# Design review: a minibinder for a winged helix-turn-helix domain-containing protein

Target sequence: MKQTRILTSHFARKRTITVREAIDEHRIMSLPRRILDLEDEGFRFERHRKTNKVTGQRYVQYELTHWPGPAETAARAA

Starting binder, 78 residues: QKEKELLKMIISGFSELEPLFKELVKKKGKNEIFIKIFKKYKKEFKKTLKKKDKKEAIKELFDILINMHILIEDLIAQ

Computed backbone of the complex, before any changes:
Amino acid sequence: MKQTRILTSHFARKRTITVREAIDEHRIMSLPRRILDLEDEGFRFERHRKTNKVTGQRYVQYELTHWPGPAETAARAA
Amino acid sequence: QKEKELLKMIISGFSELEPLFKELVKKKGKNEIFIKIFKKYKKEFKKTLKKKDKKEAIKELFDILINMHILIEDLIAQ
Repeated sequence: MKQTRILTSHFARKRTITVREAIDEHRIMSLPRRILDLEDEGFRFERHRKTNKVTGQRYVQYELTHWPGPAETAARAA
Repeated sequence: QKEKELLKMIISGFSELEPLFKELVKKKGKNEIFIKIFKKYKKEFKKTLKKKDKKEAIKELFDILINMHILIEDLIAQ
């Protein structure tokens, strides 16, 4: 299964994802690349920059803000 | 063996992240500080991969991958 389709299934259940969640739950090792791929398909995201309060490590939480509509999907689908 | 599988995932993650970083550097123009930081992470990654204590190495390698992810997102945001 394509990693972008794994992510759309994730977003059907949960509006957000982090890099750690992508690795742990889906074995997706390059979330930034997959988010760029989804943006090319018409998905839009808000990037929330956060810091882990325990470790001090910075990370990004991606929030899905737009699913491409049927017209957008039909225009891109084979 | 779980440790071998985790190391394979980690190596796969690096093999996806480095080409993405290089691609973004080309698109964004000169980003000397980003290139310097990524080279530092790459050196740390390769050094950590050779450590004898694989359980501790795996923890450190994931942290380095997460740092690479956020560096890539910082570059995207420019």

The target site combined nonpolar side chains (V19, I23, M29, P32), a strand running from Q57 to Y62, and numerous arginines. The binder's first helix lay along target R27 to R34, while its third covered the strand and offered acidic side chains to target R47, R49 and R58. All structures and binding changes described here were computed, not measured.

## Round 1: S12->Q and P19->A

What S12->Q and P19->A did to predicted binding was strengthen it. Both sat in the first helix. Position 12 had no steady target contact either way, and alanine gave up proline's faint touch on target R33. Replacing proline may have regularized the helix, since binder L6, I10 and L17 gained packing on target R27, M29 and P32 respectively, but neither mutation was tested alone. Both were carried forward.

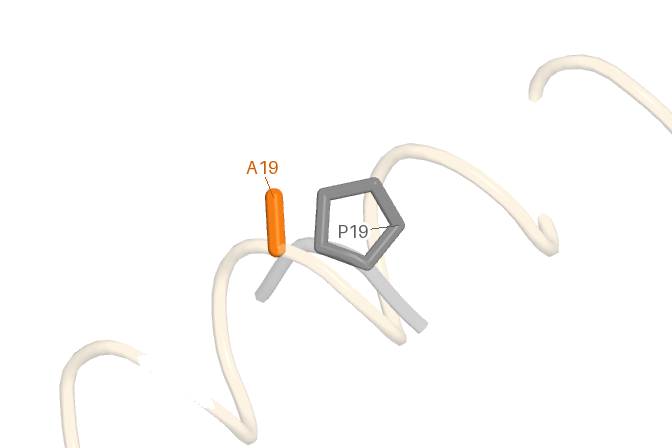
P19->A, with the old side chain gray and the new one orange; target residues, blue in other close-ups, are too distant to appear. Throughout, dashed lines are the polar contacts of just the one model drawn; the text counts only contacts that most of the models share.

## Round 2: I66->E and D74->I

For I66->E with D74->I, binding was expected to fall far below the running best. In the third helix, position 66 traded packing on target R20 and Q57 for a salt bridge to R20, while position 74 lost its bridges to target R49 and R58. The added charge pairing apparently could not repay those losses.

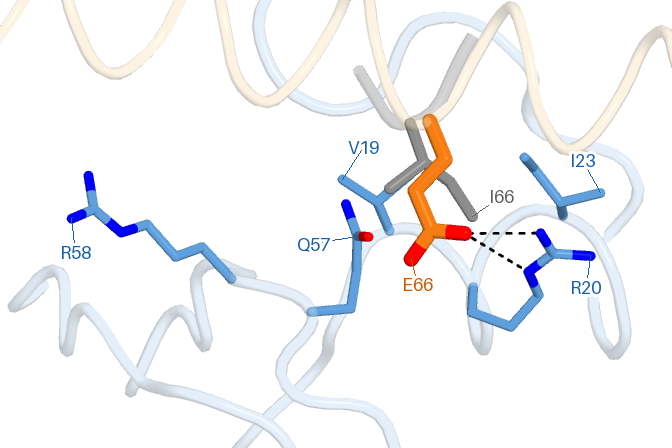
I66->E beside target R20, Q57 and R58.

## Round 3: F62->Y

F62->Y was modeled next, and it appeared to leave binding about the same. Either ring at this third-helix position rested on target I23 and M29, suggesting that the hydroxyl added little. Phenylalanine stayed.

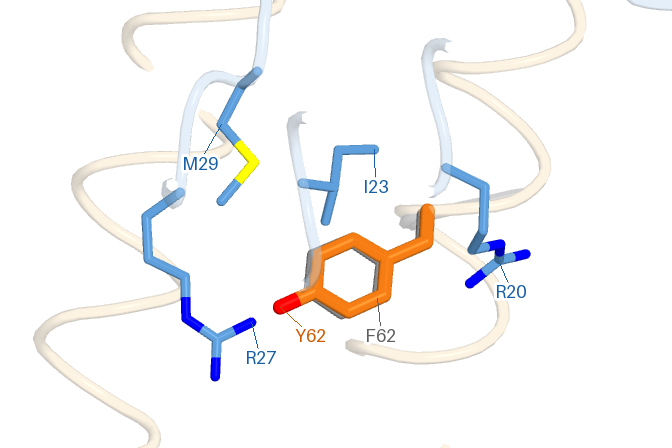
F62->Y near target I23 and M29.

## Round 4: G13->A and A77->K

The predicted effect of G13->A with A77->K was to weaken binding sharply. Binder A13 pressed on target M29, which glycine had only grazed, and binder I10 and L65 lost their hold on that methionine. Near the binder's end, K77 brought a positive charge close to target R49. Crowding, repulsion or both could have been responsible.

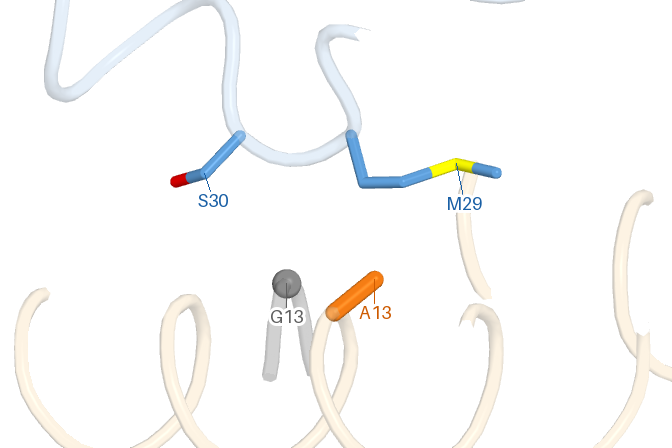
G13->A facing target M29 and S30.

## Round 5: H69->W and D74->Q

With H69->W and D74->Q, binding was expected to drop steeply. Tryptophan kept histidine's packing on target V19 and P32 and reached M29 and S30, but binder L17 and L20 came off P32, as though the large ring had displaced the first helix. Neutral Q74 also forfeited the salt bridges to target R49 and R58, so the cause remained unresolved.

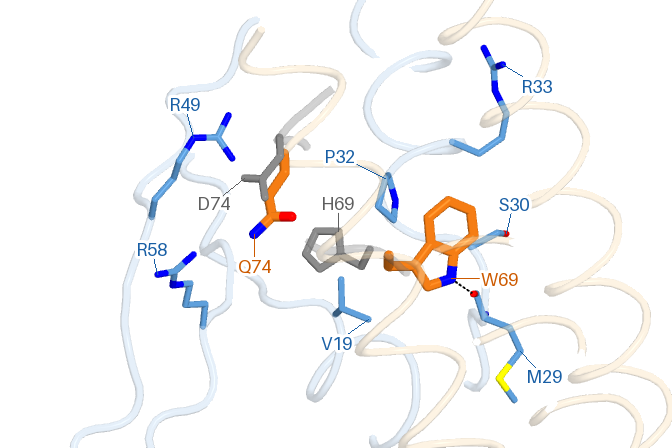
H69->W and D74->Q among target V19, M29, P32, R49 and R58.

## Round 6: G13->A

Modeled alone, G13->A appeared to impair binding severely. The added methyl again met target M29, while binder I10 and L65 lost that residue and binder L6 lost target R27. Glycine probably left the room needed for the first helix to lie close to this loop. A large loss therefore did not require the lysine of round 4.

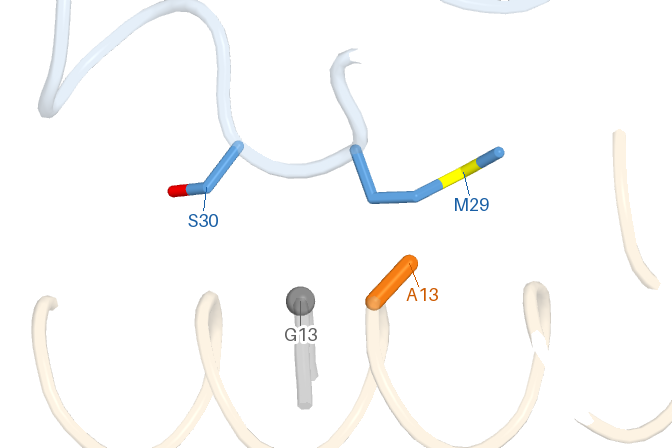
G13->A next to target M29 and S30.

## Round 7: E16->Y and D63->H

What E16->Y and D63->H did to computed binding was weaken it greatly. Tyrosine still lay against target S30 but lacked glutamate's hydrogen bond to it and salt bridge to R34. Histidine exchanged a bridge to target R20 for packing and hydrogen bonding with Q57. Removing two acids plausibly suited this arginine-rich surface poorly.

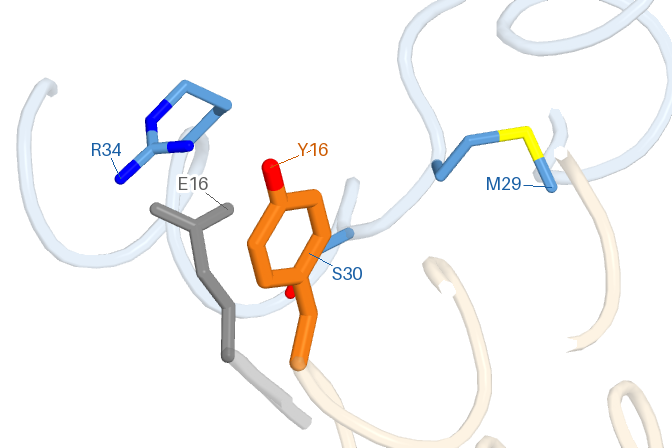
E16->Y alongside target M29, S30 and R34.

## Round 8: L17->M and E73->P

For L17->M with E73->P, the prediction was a large fall in binding. Methionine lost leucine's packing on target S30 and P32. Proline kept contact with target R49 and V60 but gave up the salt bridge to R47 and hydrogen bond to Y62, and it may also have strained the third helix.

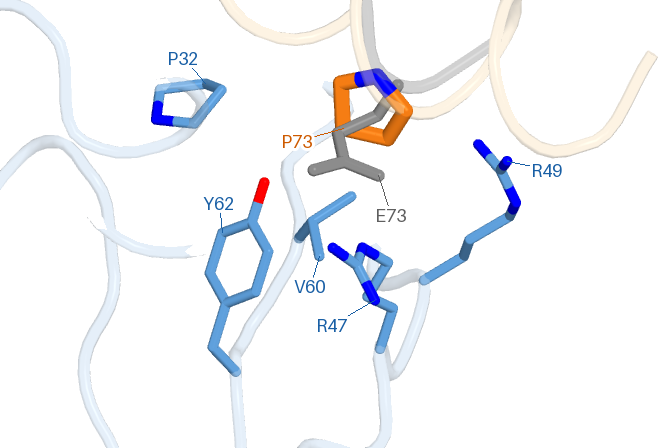
E73->P amid target R47, R49, V60 and Y62.

## Round 9: I66->N

When I66->N was modeled, binding seemed essentially unaffected. Asparagine stayed against target Q57 and swapped packing on R20 for a hydrogen bond to the R58 backbone, while binder N67 lost its bond to Q57. Gains and losses may have canceled, and isoleucine was retained.

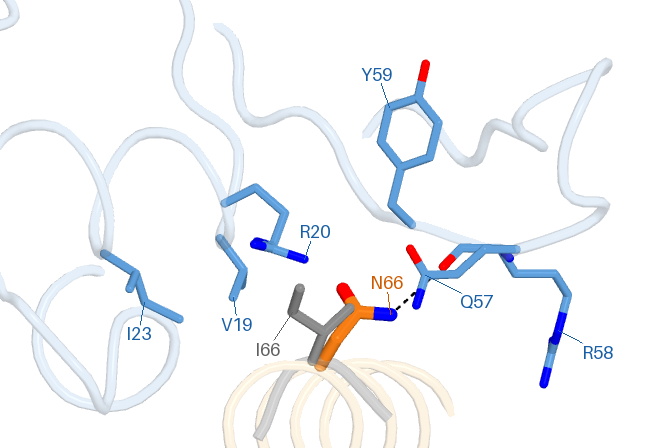
I66->N near target R20, Q57 and R58.

## Round 10: H69->K

The computed effect of H69->K was much weaker binding. Lysine preserved packing on target V19 and P32 and hydrogen-bonded to the M29 backbone, yet binder L6 and I10 lost target R27 and M29. A long, charged side chain probably fitted this largely nonpolar patch badly.

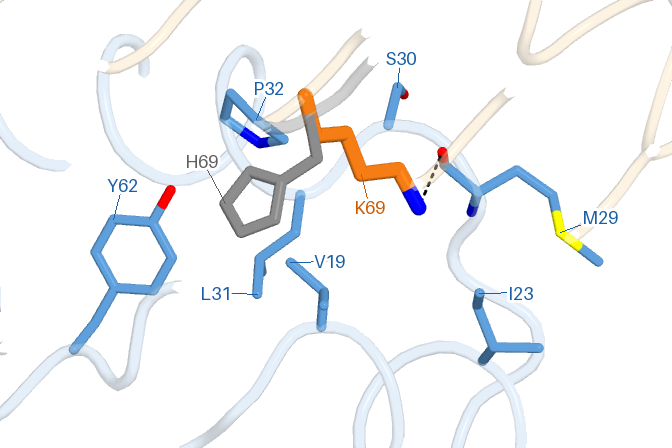
H69->K among target V19, M29 and P32.

## Round 11: H69->T

For H69->T, binding was expected to rise. Threonine touched target V19 and P32 as histidine had, while binder I66 and I70 gained packing on target Y59 and V60. Its compact, branched shape may have let the third helix settle against the strand, outweighing the lost bridge from binder D74 to target R58. This design became the running best.

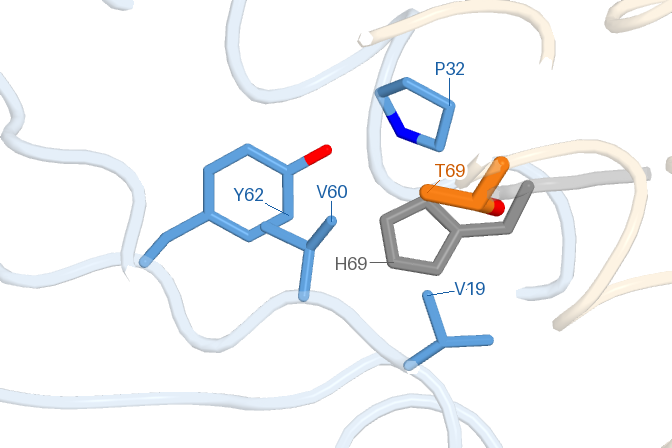
H69->T with target V19, P32, V60 and Y62.

## Round 12: I66->V and I76->Q

Modeled on the new running best, I66->V and I76->Q appeared to leave binding much as it was. Valine kept isoleucine's target partners, V19, R20, Q57 and Y59. Glutamine only brushed target L36, where isoleucine had packed, and binder D74 regained target R58. Neither mutation was kept.

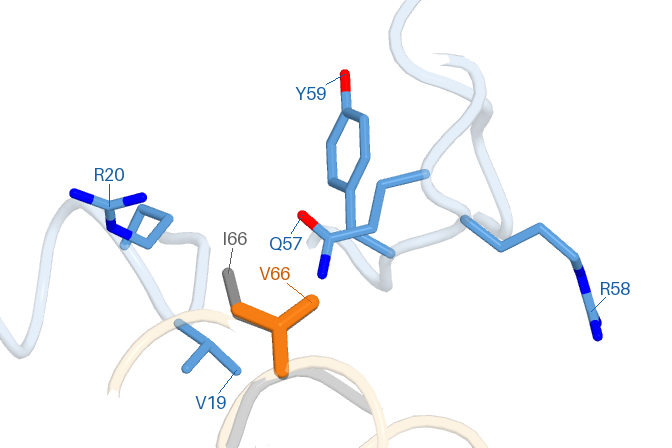
I66->V beside target V19, R20, Q57 and Y59.

## Round 13: E16->D and D63->N

What E16->D and D63->N did to predicted binding was leave it about level, and neither was adopted. The shorter aspartate kept a hydrogen bond to target S30 but lost the R34 salt bridge, suggesting that bridge was dispensable here. Asparagine preserved the backbone hydrogen bond with target Q57 and added packing.

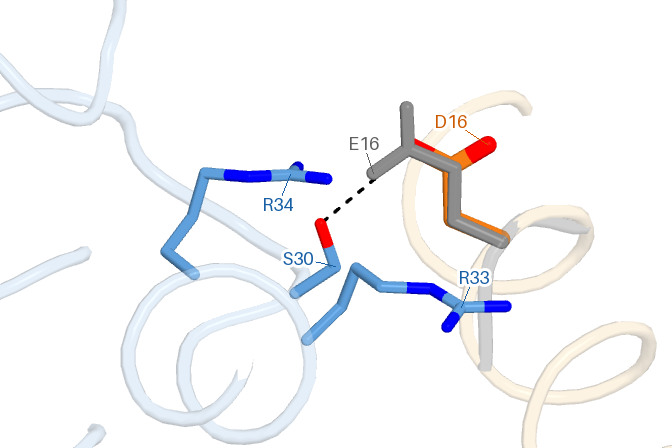
E16->D near target S30, R33 and R34.

## Round 14: I70->D and E73->D

With I70->D and E73->D, binding was expected to fall a long way. Position 70 gained salt bridges to target R49 and R58 but lost packing on Y59 and V60. Binder D73 kept its polar links yet no longer packed against target R47 or Y62. Extra charge pairs seemed a poor substitute for close contact with the strands.

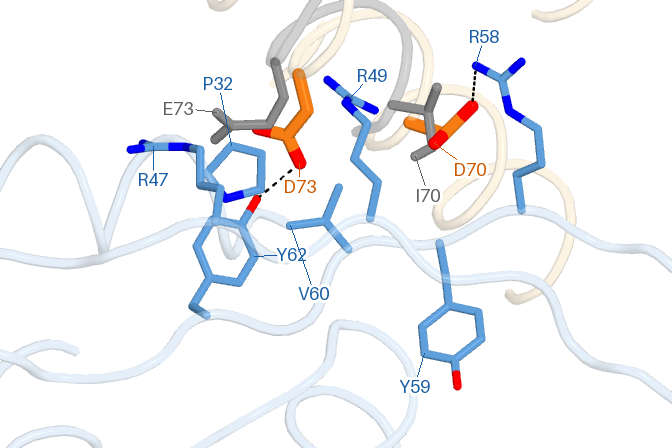
I70->D and E73->D against target R47, R49, R58, Y59, V60 and Y62.

## Round 15: F62->I and D63->L

F62->I and D63->L were modeled together and appeared to make little difference to binding. Isoleucine held target I23 but not M29, and leucine packed against target Q57 in place of a backbone hydrogen bond. Both positions seemed tolerant, and the running best stood.

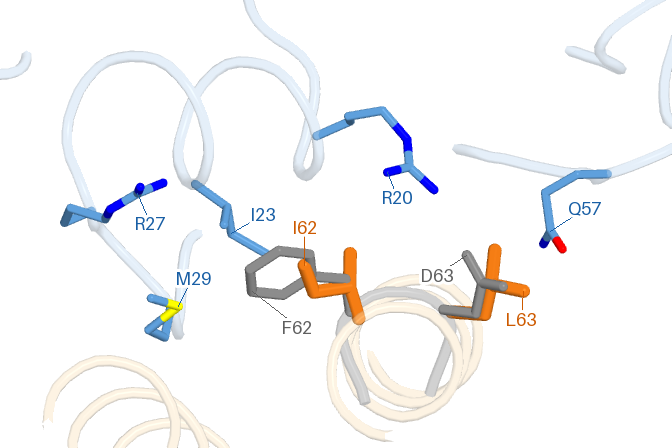
F62->I and D63->L near target I23, M29 and Q57.

## Round 16: L17->K and T69->N

Together, L17->K and T69->N greatly weakened predicted binding. Lysine hydrogen-bonded to the target's M29 backbone but lost leucine's contact with P32. Asparagine still met target V19 and P32, though the strand packing gained in round 11 disappeared. Either side chain may have been too polar for this patch.

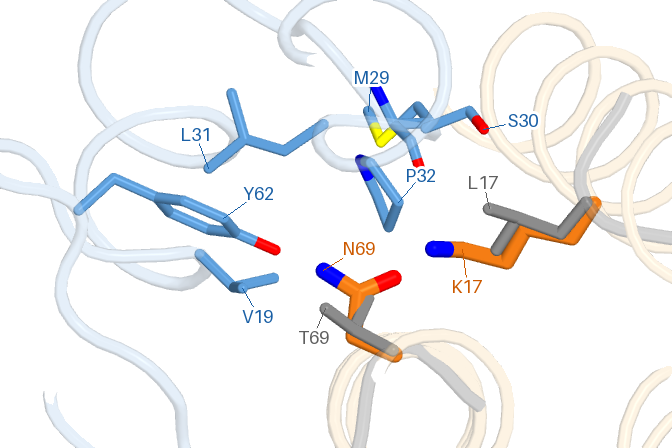
L17->K and T69->N around target V19, M29, S30 and P32.

## Round 17: F62->Y

For F62->Y, now alongside binder T69, binding was expected to hold. As in round 3, tyrosine reproduced phenylalanine's packing on target I23 and M29, and it was not carried forward.

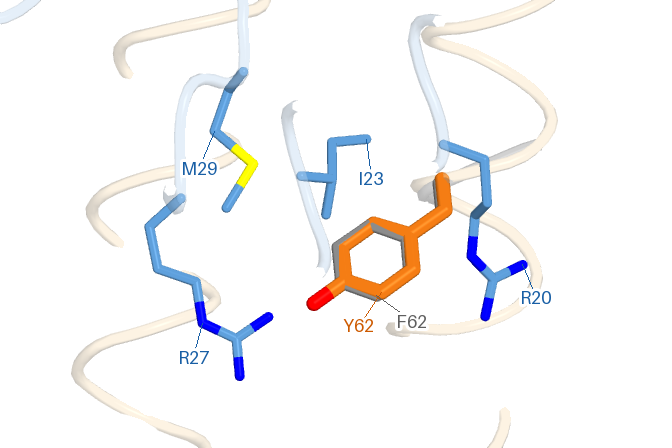
F62->Y beside target R20, I23, R27 and M29.

## Round 18: D63->Q and L65->E

The modeled pair D63->Q and L65->E appeared to impair binding. Glutamine still engaged target Q57, but glutamate lost leucine's packing on target I23 and M29. Placing a charge by those nonpolar residues was the likelier cause, although it was not tested separately.

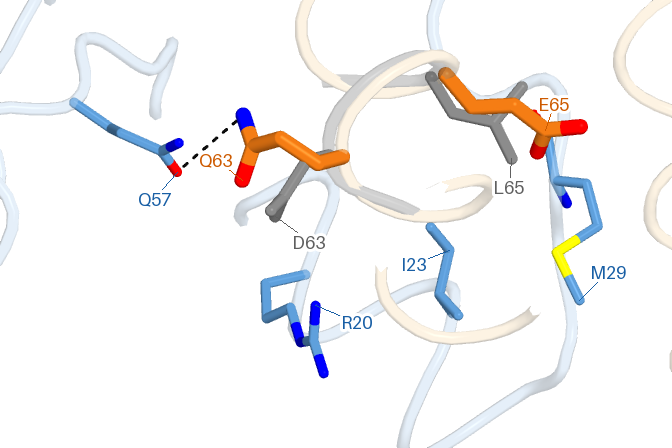
D63->Q and L65->E with target I23, M29 and Q57.

## Round 19: K4->L

What K4->L did to predicted binding was leave it much the same. Neither side chain, early in the first helix, made lasting contact with the target, and lysine stayed.

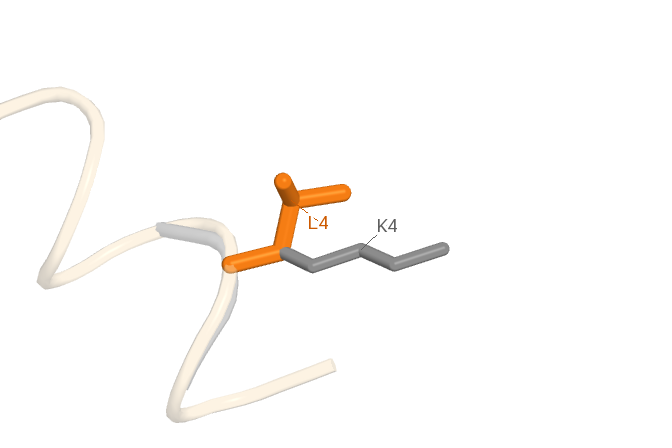
K4->L, with no target residue near enough to show.

## The final design and what the target wants

The overall best came from round 11. It carried S12->Q, P19->A and H69->T and was predicted to bind far better than the start, with a confidently modeled interface.

Final binder: QKEKELLKMIIQGFSELEALFKELVKKKGKNEIFIKIFKKYKKEFKKTLKKKDKKEAIKELFDILINMTILIEDLIAQ

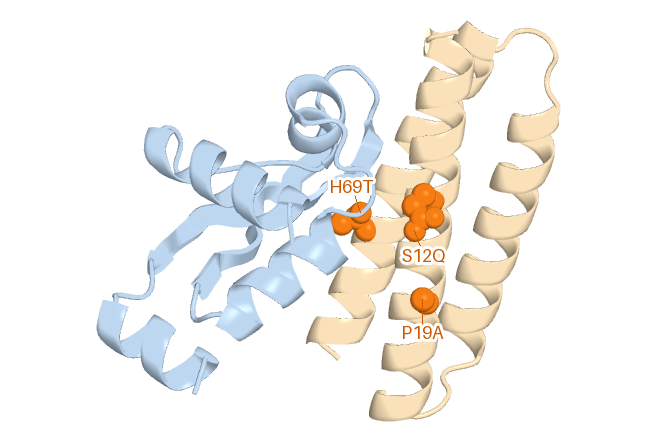
The final complex, with the target pale blue, the binder pale orange and the mutated side chains as orange spheres.

The predictions favored two helices lying close against the target's nonpolar patch. On the binder, the clearest preferences were glycine at 13, opposite target M29, and compact threonine at 69, against target V19 and P32. Paired mutations suggested keeping hydrophobic L17, L65 and I70, along with E73 to reach target R47 and Y62. They also supported, less directly, acids at binder positions 16 and 74, and Q12 with A19.

Binder positions 4, 62, 63, 66 and 76 accepted some substitutions without predicted gain. The predictions disfavored even a methyl at 13 and lysine at 69. In combination with other mutations, they also disfavored tryptophan or asparagine at 69, charges at 17, 65, 66 or 70, and proline at 73. New hydrogen bonds and salt bridges repeatedly failed to improve modeled binding when existing packing was lost.